# Nanobody replacements at a strand-and-loop site on Cas1

The target was the CRISPR-associated endonuclease Cas1 from Helicobacter ganmani, possibly a single domain of it. The site posed a mixed chemical problem: its short strands offered nonpolar side chains and backbone groups available for hydrogen bonding, while the surrounding loops carried charges of both signs. A binder had to cover the nonpolar surface while accommodating the polar groups around it.

Target sequence: MFDAAFRTLFLSTPARLSLEDKHLCIVQKDKESVKIPLVDILCVMLESHQITLTNALLNAFAQYKIILFACDESHLPSGLFMPFLGQFRGFKQ

Starting nanobody: QVQLQESGGGLVQAGGSLRLSCTTSGLKSSPRFISWFRQAPGEEREFVGAILRSGGYTDYADSVKGRFTISRDNAKNTFYLQMNSLKTEDTAVYYCAAGDIYFSGSSDFMDYWGQGTQVTVSS

The predicted pose of the binder on its target:
């Protein structure tokens, strides 16, 4: 199923992340912005602690089923954000 | 500032092995990724594999999985590409590169490149 062209993105530098027209926009200090189509991304690893992102981007990650990993100061994964679908539609008390 | 130098290339018979080295200087906490690419005459540059400098993540092109292994020196100044079961299709100039944005297989985000080392696999 997932042997397609979807790719892992590692961000190991301070950056601001936002959504622009179905693209992940990456802004680094003193560099031109980088734009990557969301359809090409399988998951994102936030290895730098100086990364900020918008809530709009997080919602787009959920829509595109992109998993986001946060890393600790030892550069090891310590948390994740993933799509949350369907499970609450049938929830009863 | 940051400099990368490949070495260890040469002529080898098919089925043989070769180890390439990427010696780095000027690296500090960044860049965090070291990647290997190769380019055969008349072809576009092709991803071979990558390693996160901490050693916690490696990635390989399908064409080399199981045959090539990337590793690093304990002193963190040298990275290796161990190439086993070599085929004539592996003949190329091999480059190491370094960057902080890694997008699987892409050369577009590499900030520094080595000069390249020739590998020739004869049948």
């Amino acid at each position: 199923m997932f042997d397609a062209a979807f790719r892992t993105l590692f961000l190991s530098t301070p950056a601001r992340l936002s959504l622009e027209d179905k693209h992940l926009c990456i802004v680094q200090k003193d560099k031109e912005s980088v734009k990557i189509p969301l359809v090409d991304i399988l998951c994102v690893m936030l290895e730098s602690h100086q990364i900020t992102l918008t809530n709009a981007l997080l919602n787009a990650f959920a829509q595109y089923k992109i998993i986001l990993f946060a890393c600790d100061e030892s550069h090891l994964p310590s948390g994740l954000f993933m799509p949350f679908l369907g499970q609450f539609r049938g929830f009863k008390q | 500032q940051v400099q990368l130098q490949e070495s260890g290339g040469g002529l080898v018979q098919a089925g043989g092995s070769l180890r390439l080295s990427c010696t780095t200087s000027g690296l500090k906490s960044s860049p965090r990724f070291i990647s290997w690419f190769r380019q055969a005459p008349g072809e576009e540059r092709e991803f071979v594999g990558a390693i996160l400098r901490s050693g916690g993540y490696t990635d390989y092109a399908d064409s080399v999985k199981g045959r090539f292994t990337i590793s690093r020196d304990n002193a963190k100044n040298t990275f290796y590409l161990q190439m086993n079961s070599l085929k004539t299709e592996d003949t190329a100039v091999y480059y190491c590169a370094a960057g902080d944005i890694y997008f699987s297989g892409s050369s577009d985000f590499m900030d520094y490149w080595g000069q390249g080392t020739q590998v020739t696999v004869s049948s």

All structures and binding changes described here were predicted by computation, and none was measured. Residues were numbered sequentially along each chain, without an antibody numbering scheme.

In the starting model, the nanobody's third binding loop, CDR3, ran along the target strand around F10, with CDR1 and CDR2 supplying further contacts. Each step made one or more replacements in the best design so far, called the parent, and compared the variant with it.

## Step 1: S30N/Y57S

Binder S30, in CDR1, had no persistent contact with the target, while Y57, in CDR2, rested against target F10. The double replacement was favored by the calculation and became the parent.

Neither N30 nor S57 made a steady contact in this model, and binder S104 lost its hydrogen bonds to target R7 and T8. These changes did not explain the gain, which could not be assigned to either replacement alone.

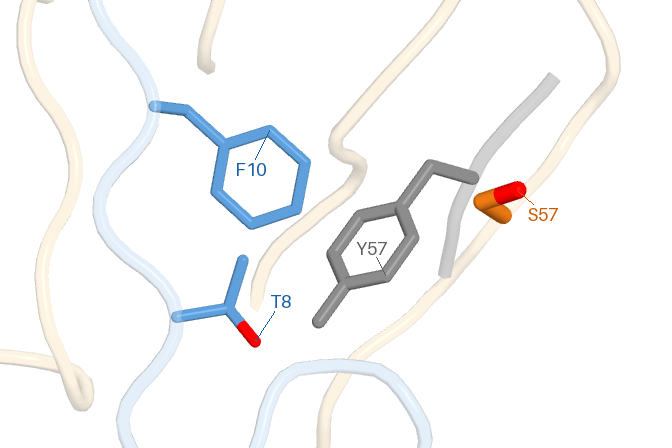
Y57S near target T8 and F10, with the old side chain in gray, the new one in orange and target residues in blue. Throughout, dashed lines are the polar contacts of just the one model drawn; the text counts only contacts that most of the models share.

## Step 2: I101F

In CDR3, binder I101 lay against the strand residue L11 of the target. The calculation strongly disfavored phenylalanine here, and the parent was kept.

The variant could not be placed on the target with confidence. Both side chains are nonpolar, so shape was the likely difficulty: a rigid ring may not have fitted the space occupied by a compact, branched isoleucine.

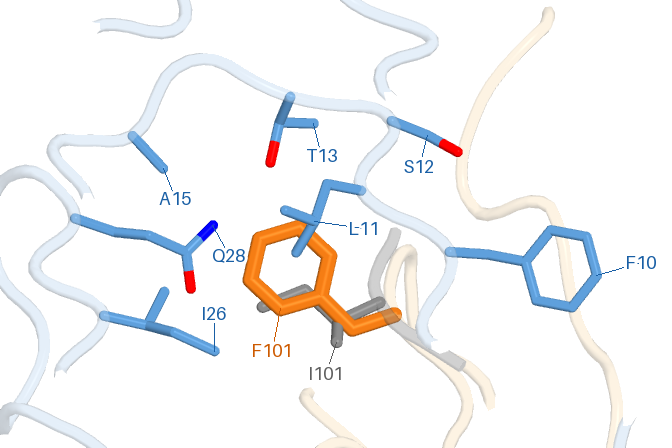
I101F with target residues including L11, T13, I26 and Q28.

## Step 3: R32T/F103H

Binder R32, in CDR1, touched target S12 and H75 and formed a salt bridge with E47. F103, in CDR3, sat among target R7, T8, L9, I36, D40 and I41. Replacing both was heavily disfavored, and neither change was retained.

No reliable binding arrangement emerged. Threonine removed the charge that had paired with E47, and histidine put a smaller, polar ring into a largely nonpolar environment. Either or both could have been responsible.

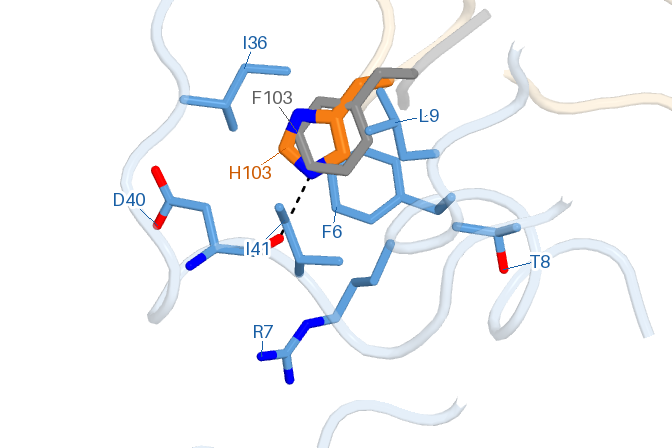
F103H with target residues including R7, L9, I36, D40 and I41.

## Step 4: D59R

Binder D59, at the end of CDR2, contacted target A5. Arginine at this position was disfavored by the calculation and was dropped.

R59 still touched A5, and binder S104 gained a hydrogen bond to the backbone of target F6. The contacts offered no clear reason for the decline. Although target D3 lay nearby, the new positive charge formed no salt bridge with it.

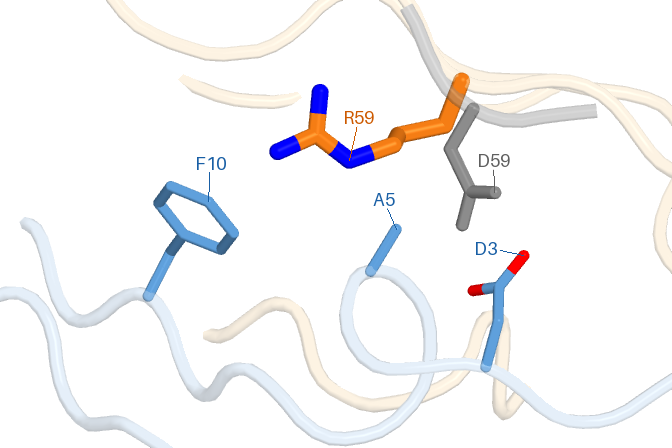
D59R beside target D3, A5 and F10.

## Step 5: F103S

The ring of binder F103 lay against target R7, T8 and L9 on one side and I36, D40 and I41 on the other. Its replacement by serine was disfavored by a wide margin, leaving the parent unchanged.

The model gave no dependable pose. A small hydroxyl side chain could not be expected to cover L9, I36 and I41 as the ring had, and this single replacement suggested that F103 was an anchor of the interface.

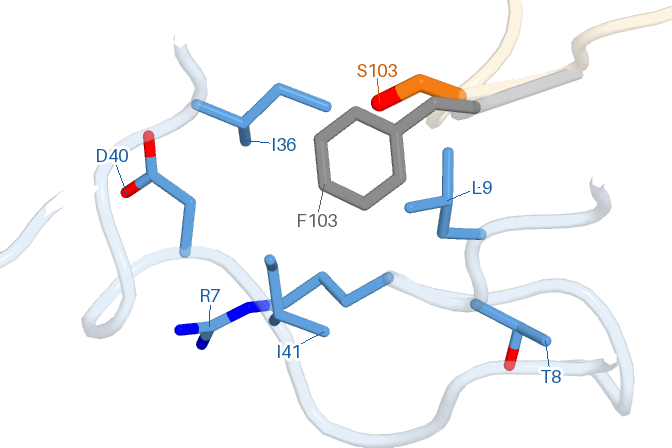
F103S laid onto the parent's pose, with target R7, T8, L9, I36, D40 and I41.

## Step 6: L52T

In the parent, the CDR2 residue L52 leaned on target F10. The calculation was essentially indifferent to threonine, and leucine was kept.

T52 contacted target F2 instead, as did binder F33, A50 and S57. This new packing around the target's N-terminus may have offset the lost contact with F10.

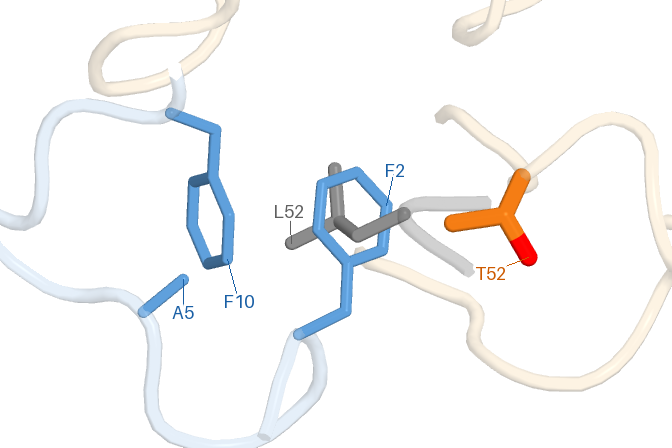
L52T near target F2, A5 and F10.

## Step 7: D59Y

Binder D59, still in contact with target A5, was next replaced by tyrosine. The calculation disfavored the variant, so aspartate remained.

Y59 reached target A4, A5 and F10. Binder S54 also met target H75, and S104 formed a hydrogen bond to the backbone of target R7. Broader contact thus did not improve predicted binding. Arginine and tyrosine both added bulk and removed a negative charge, either of which might have mattered, but the contacts did not reveal the cause.

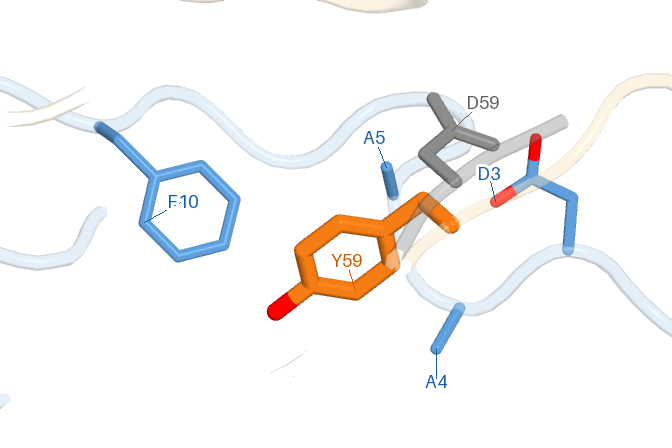
D59Y beside target D3, A4, A5 and F10.

## Step 8: D100A

Binder D100, in CDR3, formed a backbone-to-backbone hydrogen bond with target S12 and lay against T13. Alanine was favored by the calculation and was carried forward.

A100 preserved both interactions, and the neighboring binder residue I101 gained contact with target Q28. The hydrogen bond had never required the aspartate side chain. Removing a carboxylate that had no salt-bridge partner on the target probably lowered the cost of excluding water at this position.

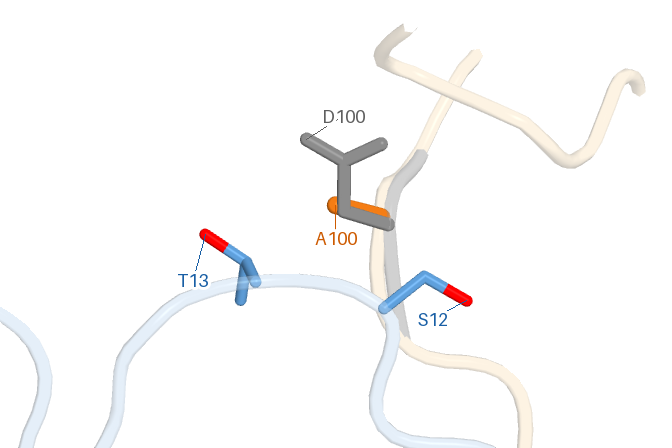
D100A against target S12 and T13.

## Step 9: R32D

In the new parent, binder R32 hydrogen-bonded to target S12, packed against S12 and H75, and paired with E47. Charge reversal was disfavored and was not adopted.

D32 kept the interactions with S12 but lost H75 and the salt bridge. Binder A100 gained a backbone hydrogen bond to S12, while I101 lost contact with target T13. A short acidic side chain was probably a poor substitute where a long basic one had reached an acidic partner.

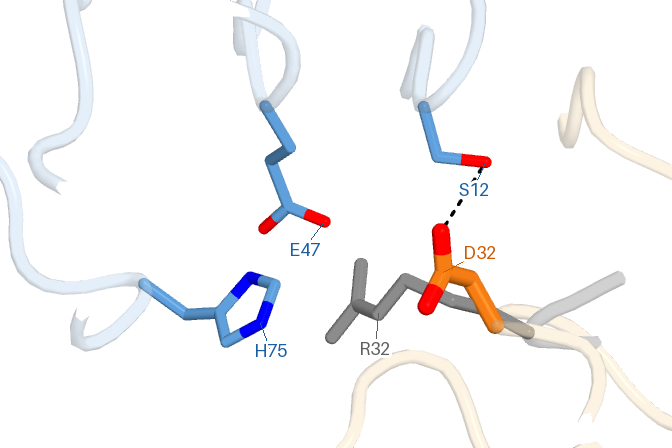
R32D with target S12, E47 and H75.

## Step 10: R32K

Lysine was then tested in place of binder R32, which linked target S12, H75 and E47. The calculation disfavored this replacement, and arginine stayed.

K32 touched S12 and hydrogen-bonded to H75, but lacked both the salt bridge with E47 and the hydrogen bond to S12. Positive charge alone appeared insufficient. Arginine's reach and broad guanidinium group probably allowed it to engage these partners together.

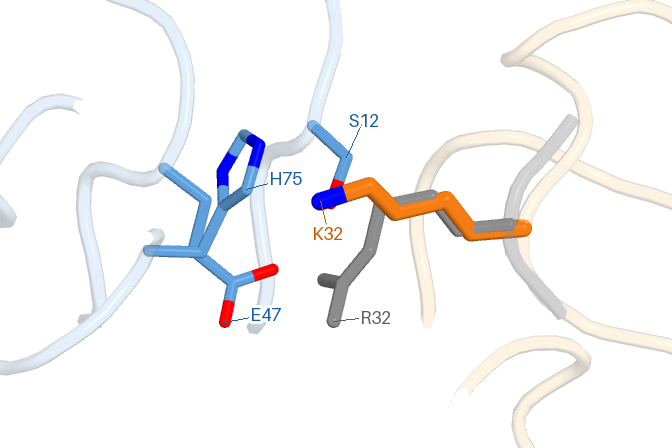
R32K with target S12, E47 and H75.

## Step 11: D108R/M110F

Neither D108 nor M110, both in the binder's CDR3, had a stable contact with the target. The pair of replacements was favored by the calculation and entered the parent.

R108 packed against target V34, whereas F110 made no steady target contact, and binder R32 lost its hydrogen bond to target S12. The long arginine side chain may have extended coverage of the nonpolar strand surface, and phenylalanine may have supported the loop internally. Their contributions were not separated.

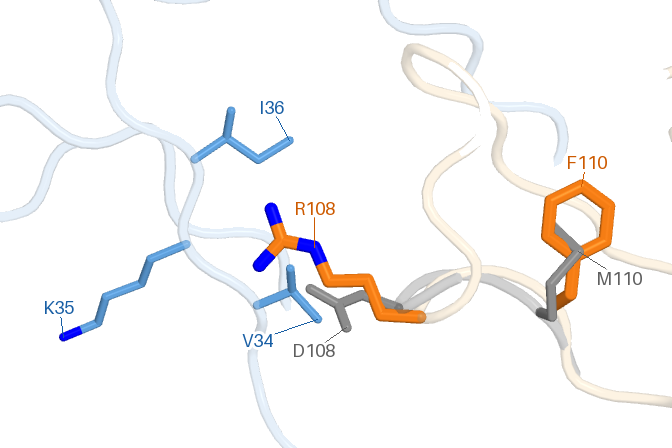
D108R/M110F with target V34, K35 and I36.

## Step 12: I101Y/S104N

Within CDR3, binder I101 contacted target L11 and T13, while S104 only grazed R7 and T8. This combination was strongly disfavored and was discarded.

Its position on the target was too uncertain for contacts to be assigned. The result resembled that of I101F and was consistent with limited room for an aromatic ring at position 101, although S104N could also have contributed.

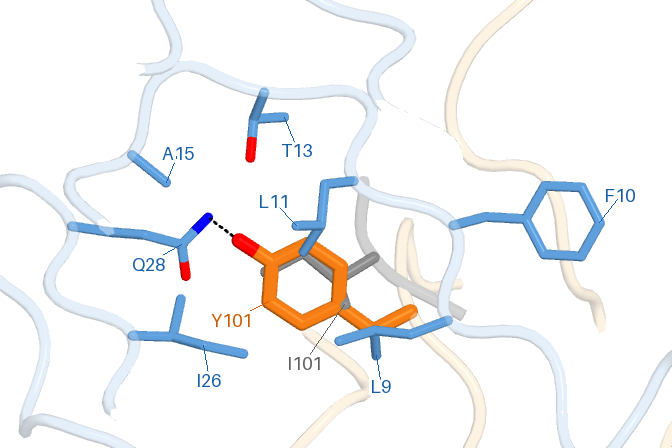
I101Y with target residues including L11, T13, I26 and Q28.

## Step 13: F109W/D111E

Binder F109 covered target V34 and I36, and D111, further along CDR3, formed a salt bridge with target K31. The calculation disfavored the two replacements by a large margin, and the parent stood.

W109 retained V34 and I36 and added I26, while E111 kept the salt bridge. The contacts therefore did not account for the decline. The larger side chains may have strained the loop, but neither was tested alone.

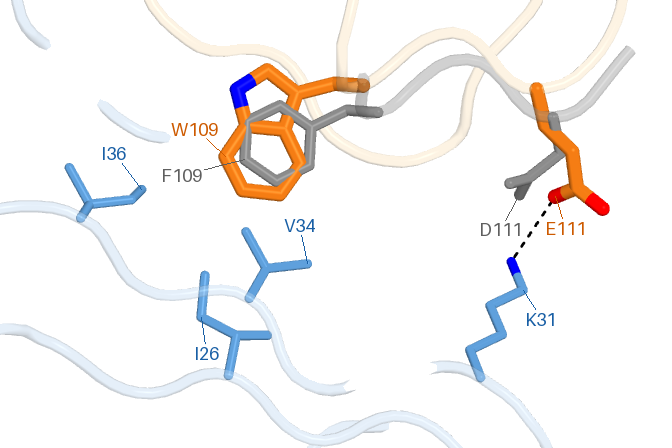
F109W/D111E with target I26, K31, V34 and I36.

## Step 14: S106D

The CDR3 residue S106 had no consistent contact with the target. Aspartate was favored by the calculation, and this variant became the parent.

D106 likewise made no steady contact. Elsewhere, binder R32 regained its hydrogen bond to target S12, and F109 reached target I26. The benefit was probably indirect, perhaps arising from loop conformation or overall charge.

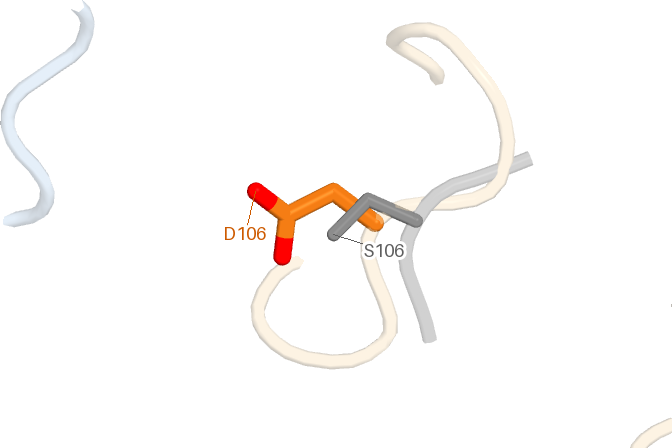
S106D, with no target residue close enough to be drawn.

## Step 15: F103S

Serine was tested again at binder F103, whose ring still contacted target R7, T8, L9, I36, D40 and I41. The replacement was sharply disfavored, and phenylalanine was retained.

Once more, no trustworthy pose was obtained. The changes accumulated since step 5 had apparently not reduced the dependence on this nonpolar anchor.

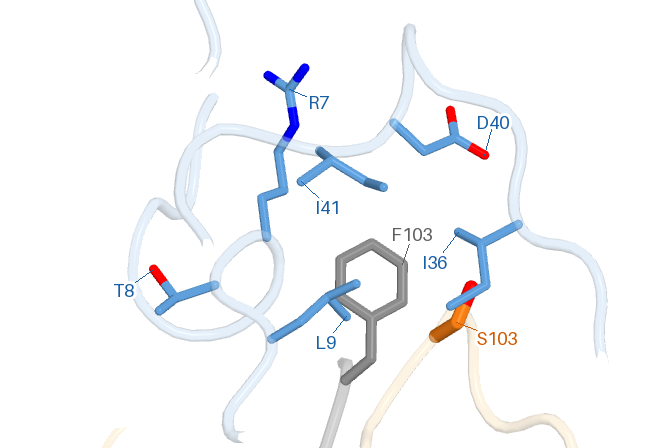
F103S with target R7, T8, L9, I36, D40 and I41.

## Step 16: R32H/F33L

In CDR1, binder R32 engaged target S12, H75 and E47, and F33 rested on target F2 and F10. The double replacement was strongly disfavored by the calculation and was not kept.

The pose shifted, and neither H32 nor L33 held a steady contact. Binder L52 now touched target F10, and R53 touched E47. Binder N30 lost a hydrogen bond to the S12 backbone that was present in the parent, and S57 and Y102 lost target F2. Removing the salt bridge and the aromatic packing together probably released CDR1, though the share of each was unknown.

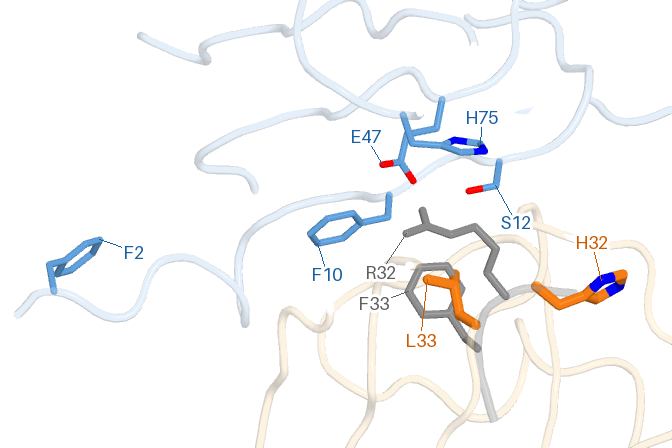
R32H/F33L with target F2, F10, S12, E47 and H75.

## The final design

The best design was the parent established in step 14, carrying S30N/Y57S/D100A/S106D/D108R/M110F. The calculation strongly favored it over the starting nanobody and modelled its interface with confidence.

Final nanobody: QVQLQESGGGLVQAGGSLRLSCTTSGLKSNPRFISWFRQAPGEEREFVGAILRSGGSTDYADSVKGRFTISRDNAKNTFYLQMNSLKTEDTAVYYCAAGAIYFSGDSRFFDYWGQGTQVTVSS

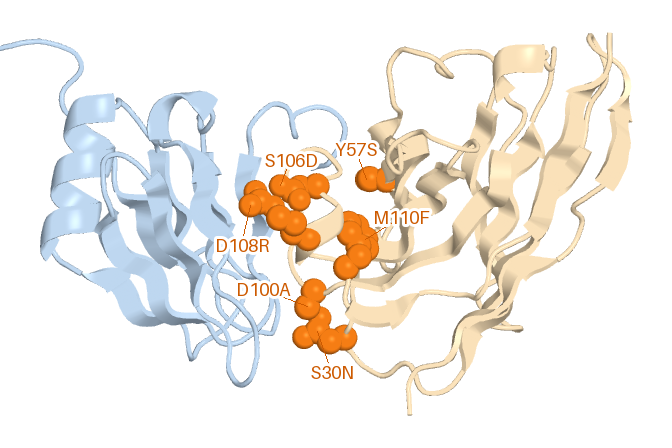
The final complex, with the target in pale blue, the binder in pale orange and side chains that differ from the start as orange spheres.

## What the predictions favored at this site

The predictions favored a CDR3 that paired its backbone with the target and filled the adjacent nonpolar surface closely. Binder A100 and Y102 made backbone hydrogen bonds to target S12 and F10, and alanine was preferred to aspartate at position 100. Position 101 suited a branched aliphatic side chain against target L11, and position 103 suited phenylalanine against L9, I36 and I41. Binder F109 covered target I26, V34 and I36, while F33 and Y102 packed against F2 and F10.

Around this core, the modelled interface paired binder R32 with target E47 and binder D111 with target K31. Arginine was preferred at position 32 even to lysine. Binder R108 lay on target V34 and hydrogen-bonded to the K35 backbone, although its benefit was seen only together with F110. Aspartate was favored at position 106 without direct contact, and position 52 accepted leucine or threonine.

The predictions argued against aromatic rings at binder position 101, small or polar side chains at 103, loss of arginine at 32, bulky replacements for D59, and enlarging F109 and D111 together. Added contacts alone were not a reliable sign of better predicted binding.